The target was an archaeal PIN domain-containing protein: MEKALYDTNVLIDAVKSGKTLNGYTTVLNIVEFPRALELGLTGITPSLEDYLLAIKISQAMVKKGTPVPAVDAIVAAVAMNRELTLITRDKHFEWIKEEFEELNLQSV

The starting binder was a nanobody, numbered here sequentially rather than by an antibody scheme: QVQLVESGGALVQPGGSLRLSCAASGFTFSEVNVRWYRQAPGKEREWVAGMTAWVGEPSYEDSVKGRFTISRDDARNTVYLQMNSLKPEDTAVYYCNVLDRKRYWGQGTQVTVSS

Predicted structure:
Amino acid sequence: MEKALYDTNVLIDAVKSGKTLNGYTTVLNIVEFPRALELGLTGITPSLEDYLLAIKISQAMVKKGTPVPAVDAIVAAVAMNRELTLITRDKHFEWIKEEFEELNLQSV
Amino acid sequence: QVQLVESGGALVQPGGSLRLSCAASGFTFSEVNVRWYRQAPGKEREWVAGMTAWVGEPSYEDSVKGRFTISRDDARNTVYLQMNSLKPEDTAVYYCNVLDRKRYWGQGTQVTVSS
């Protein structure tokens, strides 16, 4: 299984273009875009550790003056806790990475 | 600035007990998820136990359940791993690990279970 975690905007692009993806997404991303089920990815349910790290991310981003949506904080935490590379077009994750170096990020 | 220091590793006979400690500076253990890992010679590092931030919910790898107990002393900013009923298979270097702004590891403490 590839060590990639796909954010919603990448899932949408893949469905629209008929591309195949290999790896992971989160259940939250599937809730945002249910057609992602067509892609056959492994859907990660966030754990308590993910939510607690996400709270820390959210606190840091508010303090920096660049708050991010709750789903973005949780998805970043999922990626960090499992050492997955987050694949996304969303610039919020670039702001998170400035504060949380462990986030492996691939912007597309 | 962030440091983790493990201690308490020793040579013990099978069936013995040890308590490992992980002391921290530069952060507060109650605010981070903490994990214990171990690495036996010639093997990959493996997860052993964890404790969540705040609520302190413990979790354990199956082979140590009932024998190992993770705990946290907030006053001393220290996490412990109480290891009972030790077996030769528990022989390893034990590391504590924290993921905050980045992933931090201690230097490890050697546990050897041998008759």

The site combined helical target residues (Leu48, Glu49, Leu52, Leu53, Lys56, Met80, Asn81 and Glu99) with the loop residues Glu83, Phe100, Glu101 and Glu102. The nanobody's CDR1 met Glu49, CDR2 covered Leu48 and Leu52, and CDR3 reached across the rest.

Every structure and outcome below came from computational prediction of the interface, not from experiment. Each variant was built from the incumbent, the best design up to that point, and compared with it.

## Variant 1: positions 33 and 52

Changing asparagine 33 to glutamate and threonine 52 to proline was predicted to diminish binding. In CDR1, Asn33 had rested against the target's Glu49 and hydrogen-bonded to its backbone, while Thr52 in CDR2 had touched the target's Leu48 and Leu52. The variant could not be placed reliably. A negative charge beside Glu49 or a proline constraining CDR2 could each have been responsible, and the starting design stayed.

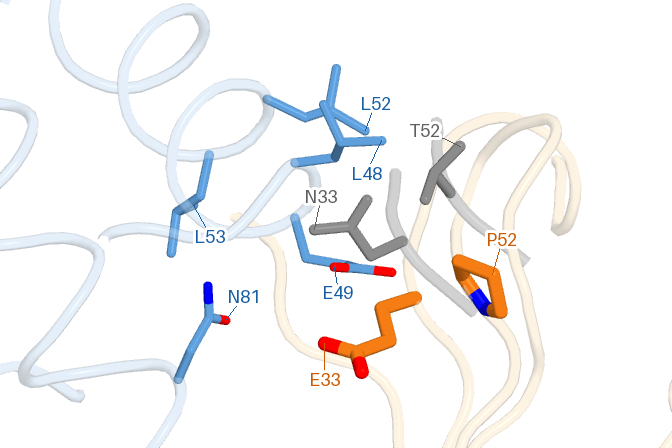
Asparagine 33 to glutamate and threonine 52 to proline near the target's Leu48, Glu49 and Leu52, with old side chains in gray, new ones in orange and target residues in blue. Throughout, dashed lines are the polar contacts of just the one model drawn; the text follows the consensus of the predictions, so the two can differ.

## Variant 2: position 100

Replacing aspartate 100 with methionine was expected to hurt. In the starting design, this CDR3 aspartate formed a salt bridge with the target's Lys56, which a neutral methionine could not supply. Losing it may explain why no dependable binding mode emerged in this background. Asp100 was kept.

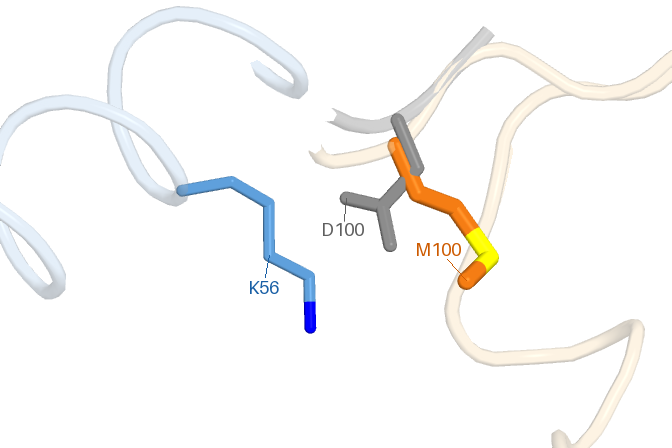
Aspartate 100 to methionine beside the target's Lys56.

## Variant 3: positions 32 and 55

With valine 32 to tyrosine and valine 55 to tryptophan, the nanobody was predicted to bind more tightly. The valines, in CDR1 and CDR2, had only grazed the target's Lys56 and Leu48, respectively. Tyr32 now lay against Lys56, and Trp55 against Leu52. Broad aromatic rings suit both a leucine and the hydrocarbon stem of a lysine, and the extra contact apparently outweighed the loss of Asp100's salt bridge to Lys56. Both replacements entered the incumbent, their separate contributions unknown.

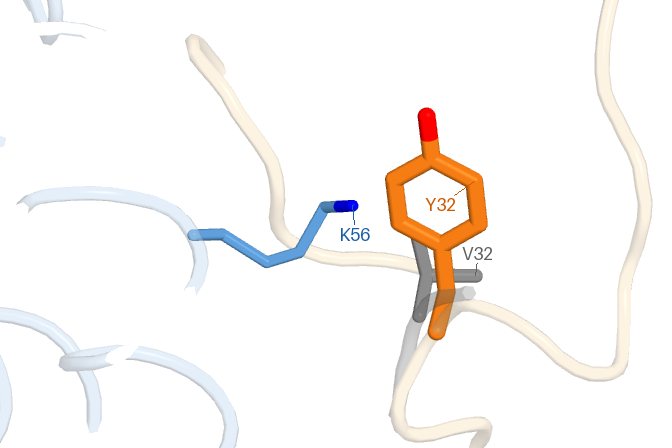
Valine 32 to tyrosine beside the target's Lys56.

## Variant 4: positions 31 and 99

Glutamate 31 to aspartate, combined with leucine 99 to threonine, was expected to give a much weaker binder. Glu31 in CDR1 had merely brushed the target's Lys56, but Leu99 in CDR3 had nestled against Met80, Asn81 and Glu102. The smaller, more polar threonine was the likelier reason the predicted complex became uncertain, although the pairing left that unproven. Neither was retained.

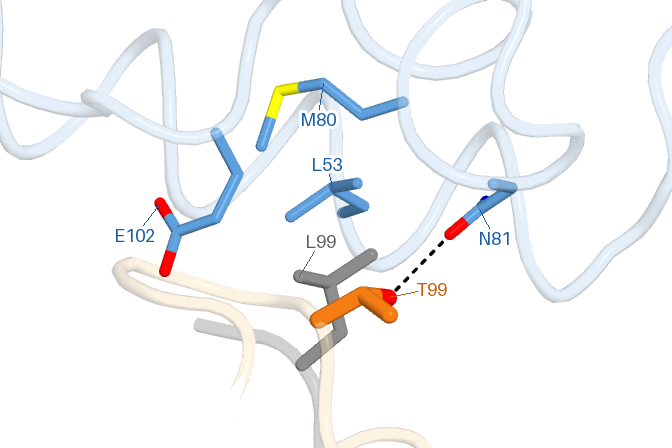
Leucine 99 to threonine among the target's Leu53, Met80, Asn81 and Glu102.

## Variant 5: position 53

Trimming alanine 53 to glycine was predicted to weaken binding. Both residues made only glancing contact with the target's Leu52, but elsewhere in CDR2, Glu57 lost its contact with Leu48. Glycine's flexibility may have loosened the loop, so the alanine stayed.

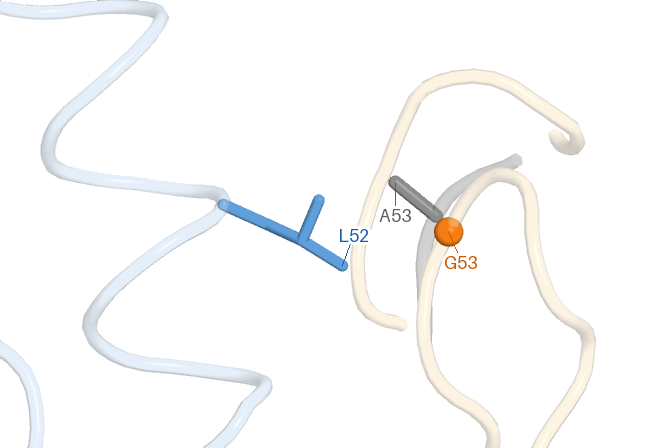
Alanine 53 to glycine near the target's Leu52.

## Variant 6: positions 29 and 101

The pairing of phenylalanine 29 to leucine with arginine 101 to asparagine was predicted to boost binding. Position 29 in CDR1 had no lasting target contact either way. In CDR3, Asn101 gave up the arginine's salt bridge to the target's Glu99, kept the contact with Phe100, and extended its backbone hydrogen bonding from Glu101 to Glu102 as well. Closer pairing of the two backbones may have helped, though an indirect effect of Leu29 was also possible. This became the incumbent.

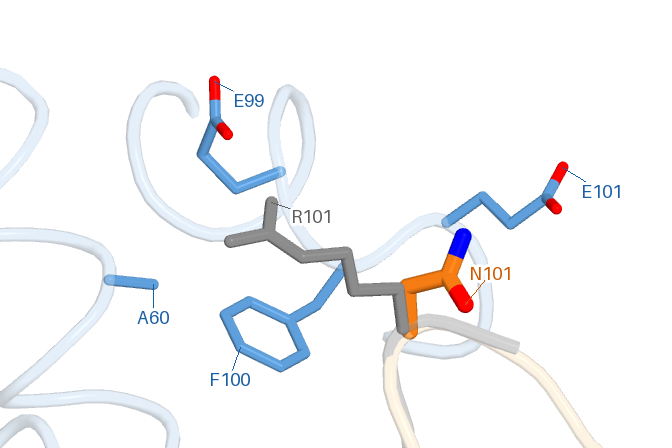
Arginine 101 to asparagine beside the target's Glu99, Phe100 and Glu101.

## Variant 7: position 101

Asparagine 101 to tyrosine was expected to make a weaker binder. The tyrosine preserved the backbone hydrogen bonds and touched the target's Glu101 as well as Phe100. Nearby, the binder's Arg103 traded close contact with Glu102 for a backbone hydrogen bond to it. These small shifts did not clearly explain the decline, and Asn101 remained.

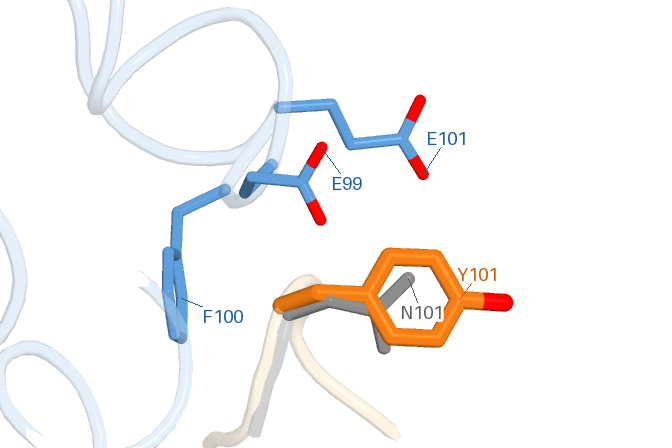
Asparagine 101 to tyrosine beside the target's Glu99, Phe100 and Glu101.

## Variant 8: position 99

On its own, leucine 99 to asparagine was predicted to diminish binding sharply. Leu99 had fitted among the target's Leu53, Met80, Asn81 and Glu102, and without it no convincing complex formed in the prediction. An amide is a poor partner for leucine and methionine. Together with the earlier threonine variant, this suggested that the spot needed a hydrophobic side chain, and Leu99 was kept.

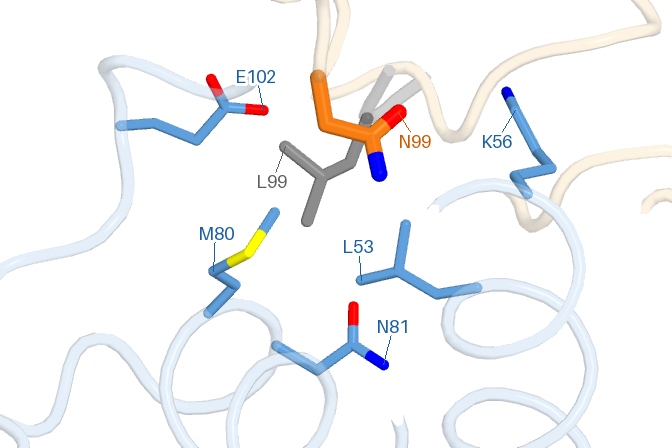
Leucine 99 to asparagine among the target's Leu53, Met80, Asn81 and Glu102.

## Variant 9: positions 32 and 33

A variant carrying tyrosine 32 to phenylalanine and asparagine 33 to aspartate was predicted to bind far more weakly. Tyr32 had leaned on the target's Lys56 and Asn33 had bonded to the backbone of Glu49, but the new placement was too uncertain to read. Phenylalanine removed only a hydroxyl, whereas aspartate replaced a hydrogen-bond donor with a negative charge beside Glu49. That made position 33 the stronger suspect, though neither acid tried there was tested alone. The incumbent stood.

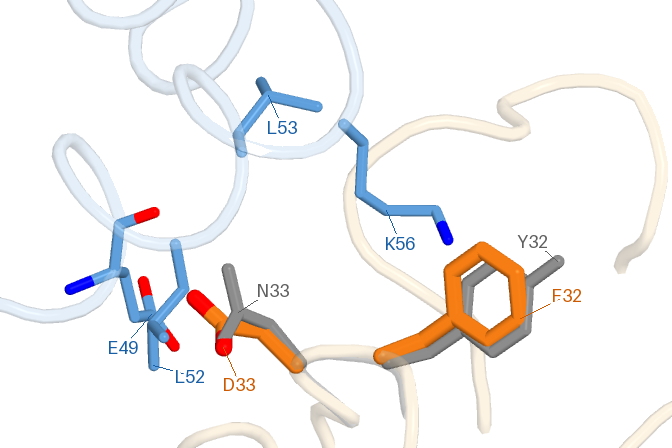
Tyrosine 32 to phenylalanine and asparagine 33 to aspartate, laid onto the earlier design's pose near the target's Glu49 and Lys56.

## Variant 10: positions 32 and 35

Tyrosine 32 to lysine together with arginine 35 to serine was expected to hurt badly. The first put a positive charge where a ring had met the target's Lys56. The second removed CDR1's salt bridge to Glu49 and a hydrogen bond to the backbone of Asn81, both probably beyond a serine's reach. Either could explain the lack of a reliable predicted complex, and both were dropped.

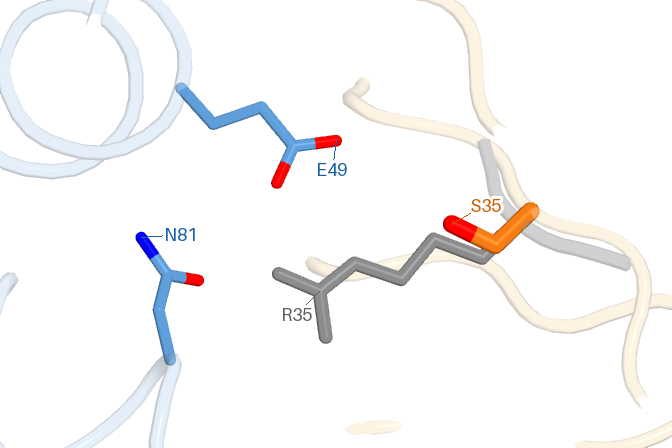
Arginine 35 to serine, laid onto the earlier design's pose near the target's Glu49 and Asn81.

## Variant 11: positions 53 and 101

Alanine 53 to methionine and asparagine 101 to histidine left predicted binding about the same. Met53 reached beyond the target's Leu52 to Lys56, and His101 reproduced the asparagine's contacts. The binder's Trp54 also met Leu52 and Ile55, and Glu31 gained a backbone hydrogen bond with Lys56, but Leu99 lost touch with Leu53. Gains and losses may have cancelled, and the incumbent was unchanged.

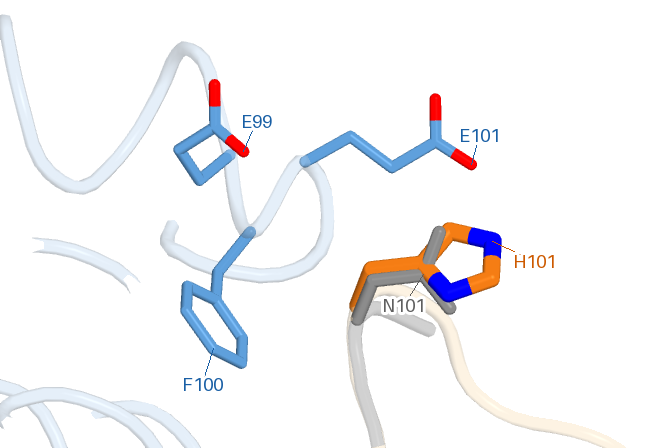
Asparagine 101 to histidine beside the target's Glu99, Phe100 and Glu101.

## Variant 12: positions 31 and 100

Predicted binding fell steeply with glutamate 31 to isoleucine and aspartate 100 to arginine. Both acids had sat at the fringe of the target's Lys56, with Asp100 also skimming Met80 and Phe100. The variant had no trustworthy placement. Removing both negative charges and adding a positive one near the lysine may have been unfavorable, so neither replacement went forward.

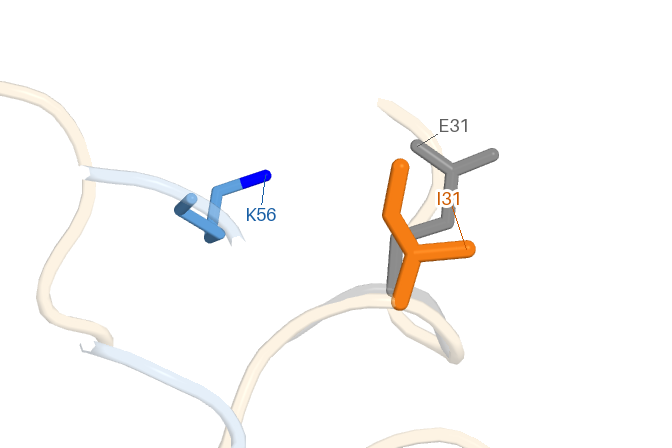
Glutamate 31 to isoleucine, laid onto the earlier design's pose near the target's Lys56.

## Variant 13: positions 35 and 103

Changing arginine 35 to tyrosine and arginine 103 to asparagine was expected to yield a far weaker binder. Arg35 had paired with the target's Glu49, while Arg103 in CDR3 had formed salt bridges with Glu83 and Glu102 and a hydrogen bond to the backbone of Met80. Neutral residues could not match those acidic partners, which plausibly explained why the prediction settled on no clear arrangement. Both arginines stayed.

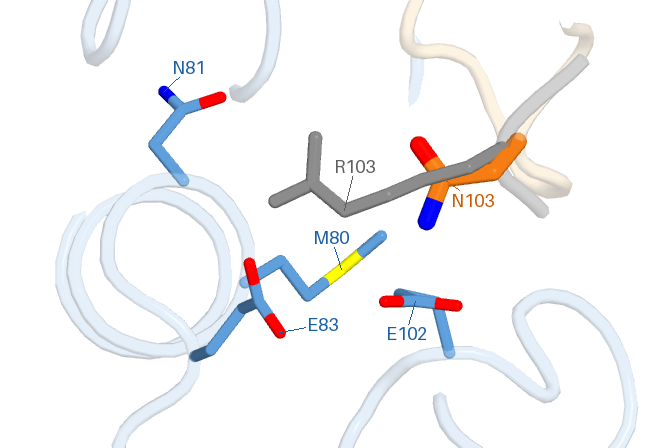
Arginine 103 to asparagine, laid onto the earlier design's pose near the target's Met80, Glu83 and Glu102.

## Variant 14: positions 101 and 102

Asparagine 101 to arginine plus lysine 102 to arginine made little difference to predicted binding. Arg101 regained its salt bridge to the target's Glu99 but lost the backbone hydrogen bond to Glu102. The binder's Arg102 added a salt bridge to Glu101, which the lysine had simply touched. Exposed salt bridges compete with water and may have been worth little here. The incumbent held.

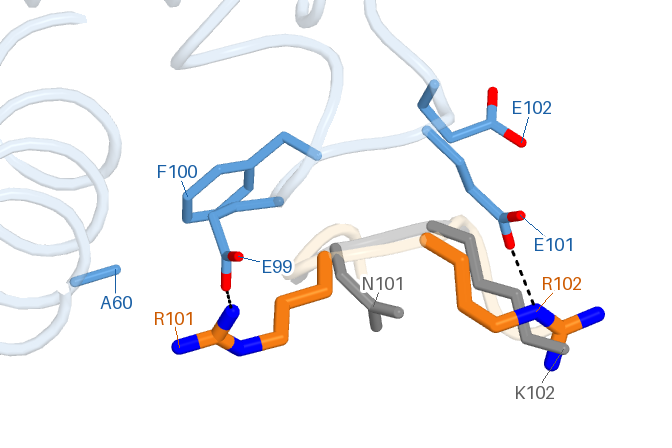
Asparagine 101 to arginine and lysine 102 to arginine near the target's Glu99, Phe100, Glu101 and Glu102.

## Variant 15: position 101

With asparagine 101 to leucine, the nanobody was predicted to bind much more weakly. Asn101 had touched the target's Phe100 and paired with the backbone of Glu101 and Glu102, whereas the leucine variant could not be positioned with confidence. Since arginine, histidine and tyrosine had all maintained backbone pairing, this acid-lined spot may have preferred a side chain with a polar group. Asn101 was retained.

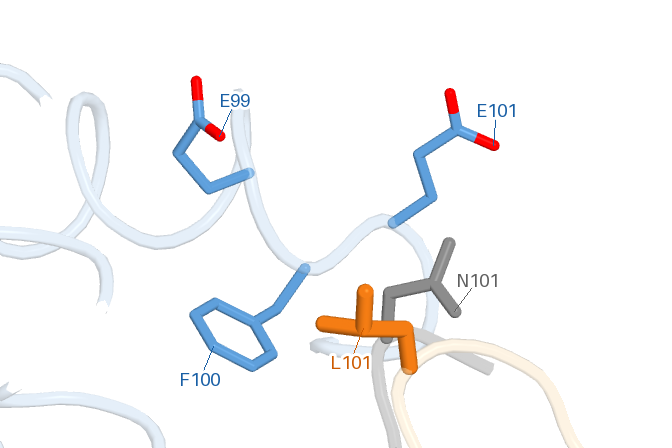
Asparagine 101 to leucine beside the target's Glu99, Phe100 and Glu101.

## Variant 16: position 103

Arginine 103 to asparagine, this time alone, was predicted to diminish binding greatly. The arginine's salt bridges to the target's Glu83 and Glu102 and its bond to the Met80 backbone gave way to a hydrogen bond with Glu102. The binder's Leu99 also lost contact with Leu53 and Asn81. Lys102 gained contact with Glu102, and Arg35 shifted its bond with Asn81, but these evidently did not compensate. Arg103 stayed, its length and charge apparently important to seating CDR3.

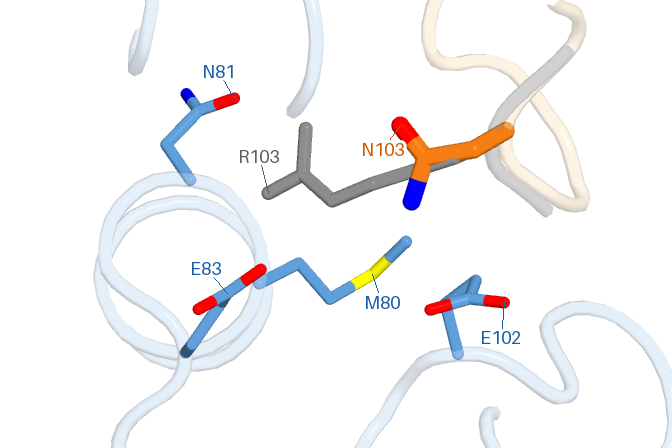
Arginine 103 to asparagine near the target's Met80, Glu83 and Glu102.

## Variant 17: position 100

Aspartate 100 to methionine, made in the current incumbent, was predicted to bind far more tightly. Asp100 had by now lost its salt bridge and only skirted the target's Lys56, Met80 and Phe100. Met100 lightly touched Leu53, Met80 and Phe100, while the binder's Glu31 gained a salt bridge to Lys56.

Such light contacts hardly explained so large a gain. Removing an unpaired charge from hydrophobic surroundings and leaving Lys56 to Glu31 may have done so. The same replacement had been expected to hurt in variant 2, when the aspartate still had its partner. This time it was carried forward.

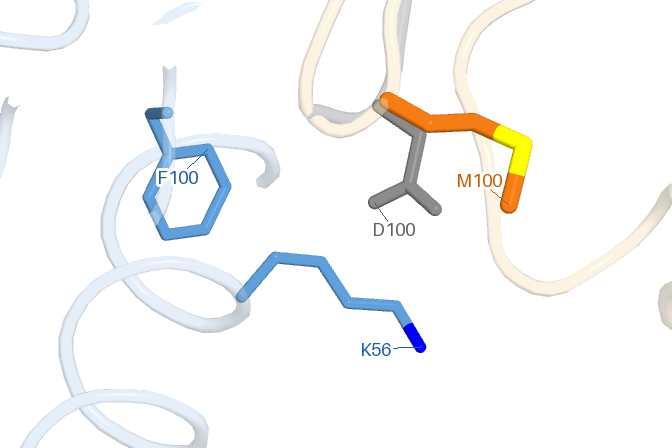
Aspartate 100 to methionine near the target's Lys56 and Phe100.

## The resulting design

Variant 17 was the best overall: QVQLVESGGALVQPGGSLRLSCAASGFTLSEYNVRWYRQAPGKEREWVAGMTAWWGEPSYEDSVKGRFTISRDDARNTVYLQMNSLKPEDTAVYYCNVLMNKRYWGQGTQVTVSS

It carried phenylalanine 29 to leucine, valine 32 to tyrosine, valine 55 to tryptophan, aspartate 100 to methionine and arginine 101 to asparagine. Its interface was modelled with confidence, and it was predicted to bind much more tightly than the starting nanobody.

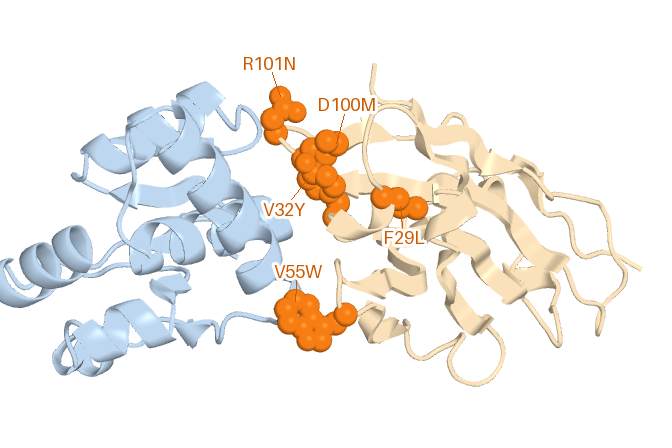
The final complex, with the target in pale blue, the binder in pale orange and side chains that differ from the start as orange spheres.

## What the predictions favored

The clearest preferences were in the binder's CDR3: hydrophobic Leu99 against the target's Leu53 and Met80, and long, positive Arg103 against Glu83 and Glu102. Position 101 paired with the target's backbone and favored asparagine over tyrosine and especially leucine, while histidine and arginine appeared in paired variants with little net effect. Methionine was favored at position 100, but only in the later background, where the aspartate had lost its salt bridge.

In CDR1 and CDR2, the favored designs kept Asn33 and Arg35 facing the target's Glu49, and set aromatic Tyr32 and Trp55 against Lys56 and Leu52, with Glu31 ultimately supplying the lysine's counter-charge. Those preferences rested on paired replacements and were less firmly assigned.

The predictions argued against small polar residues at position 99, asparagine at 103 and glycine at 53. More tentatively, they disfavored an acid at 33, losing the arginine at 35, and positive charges at 32 or 100, near the target's Lys56.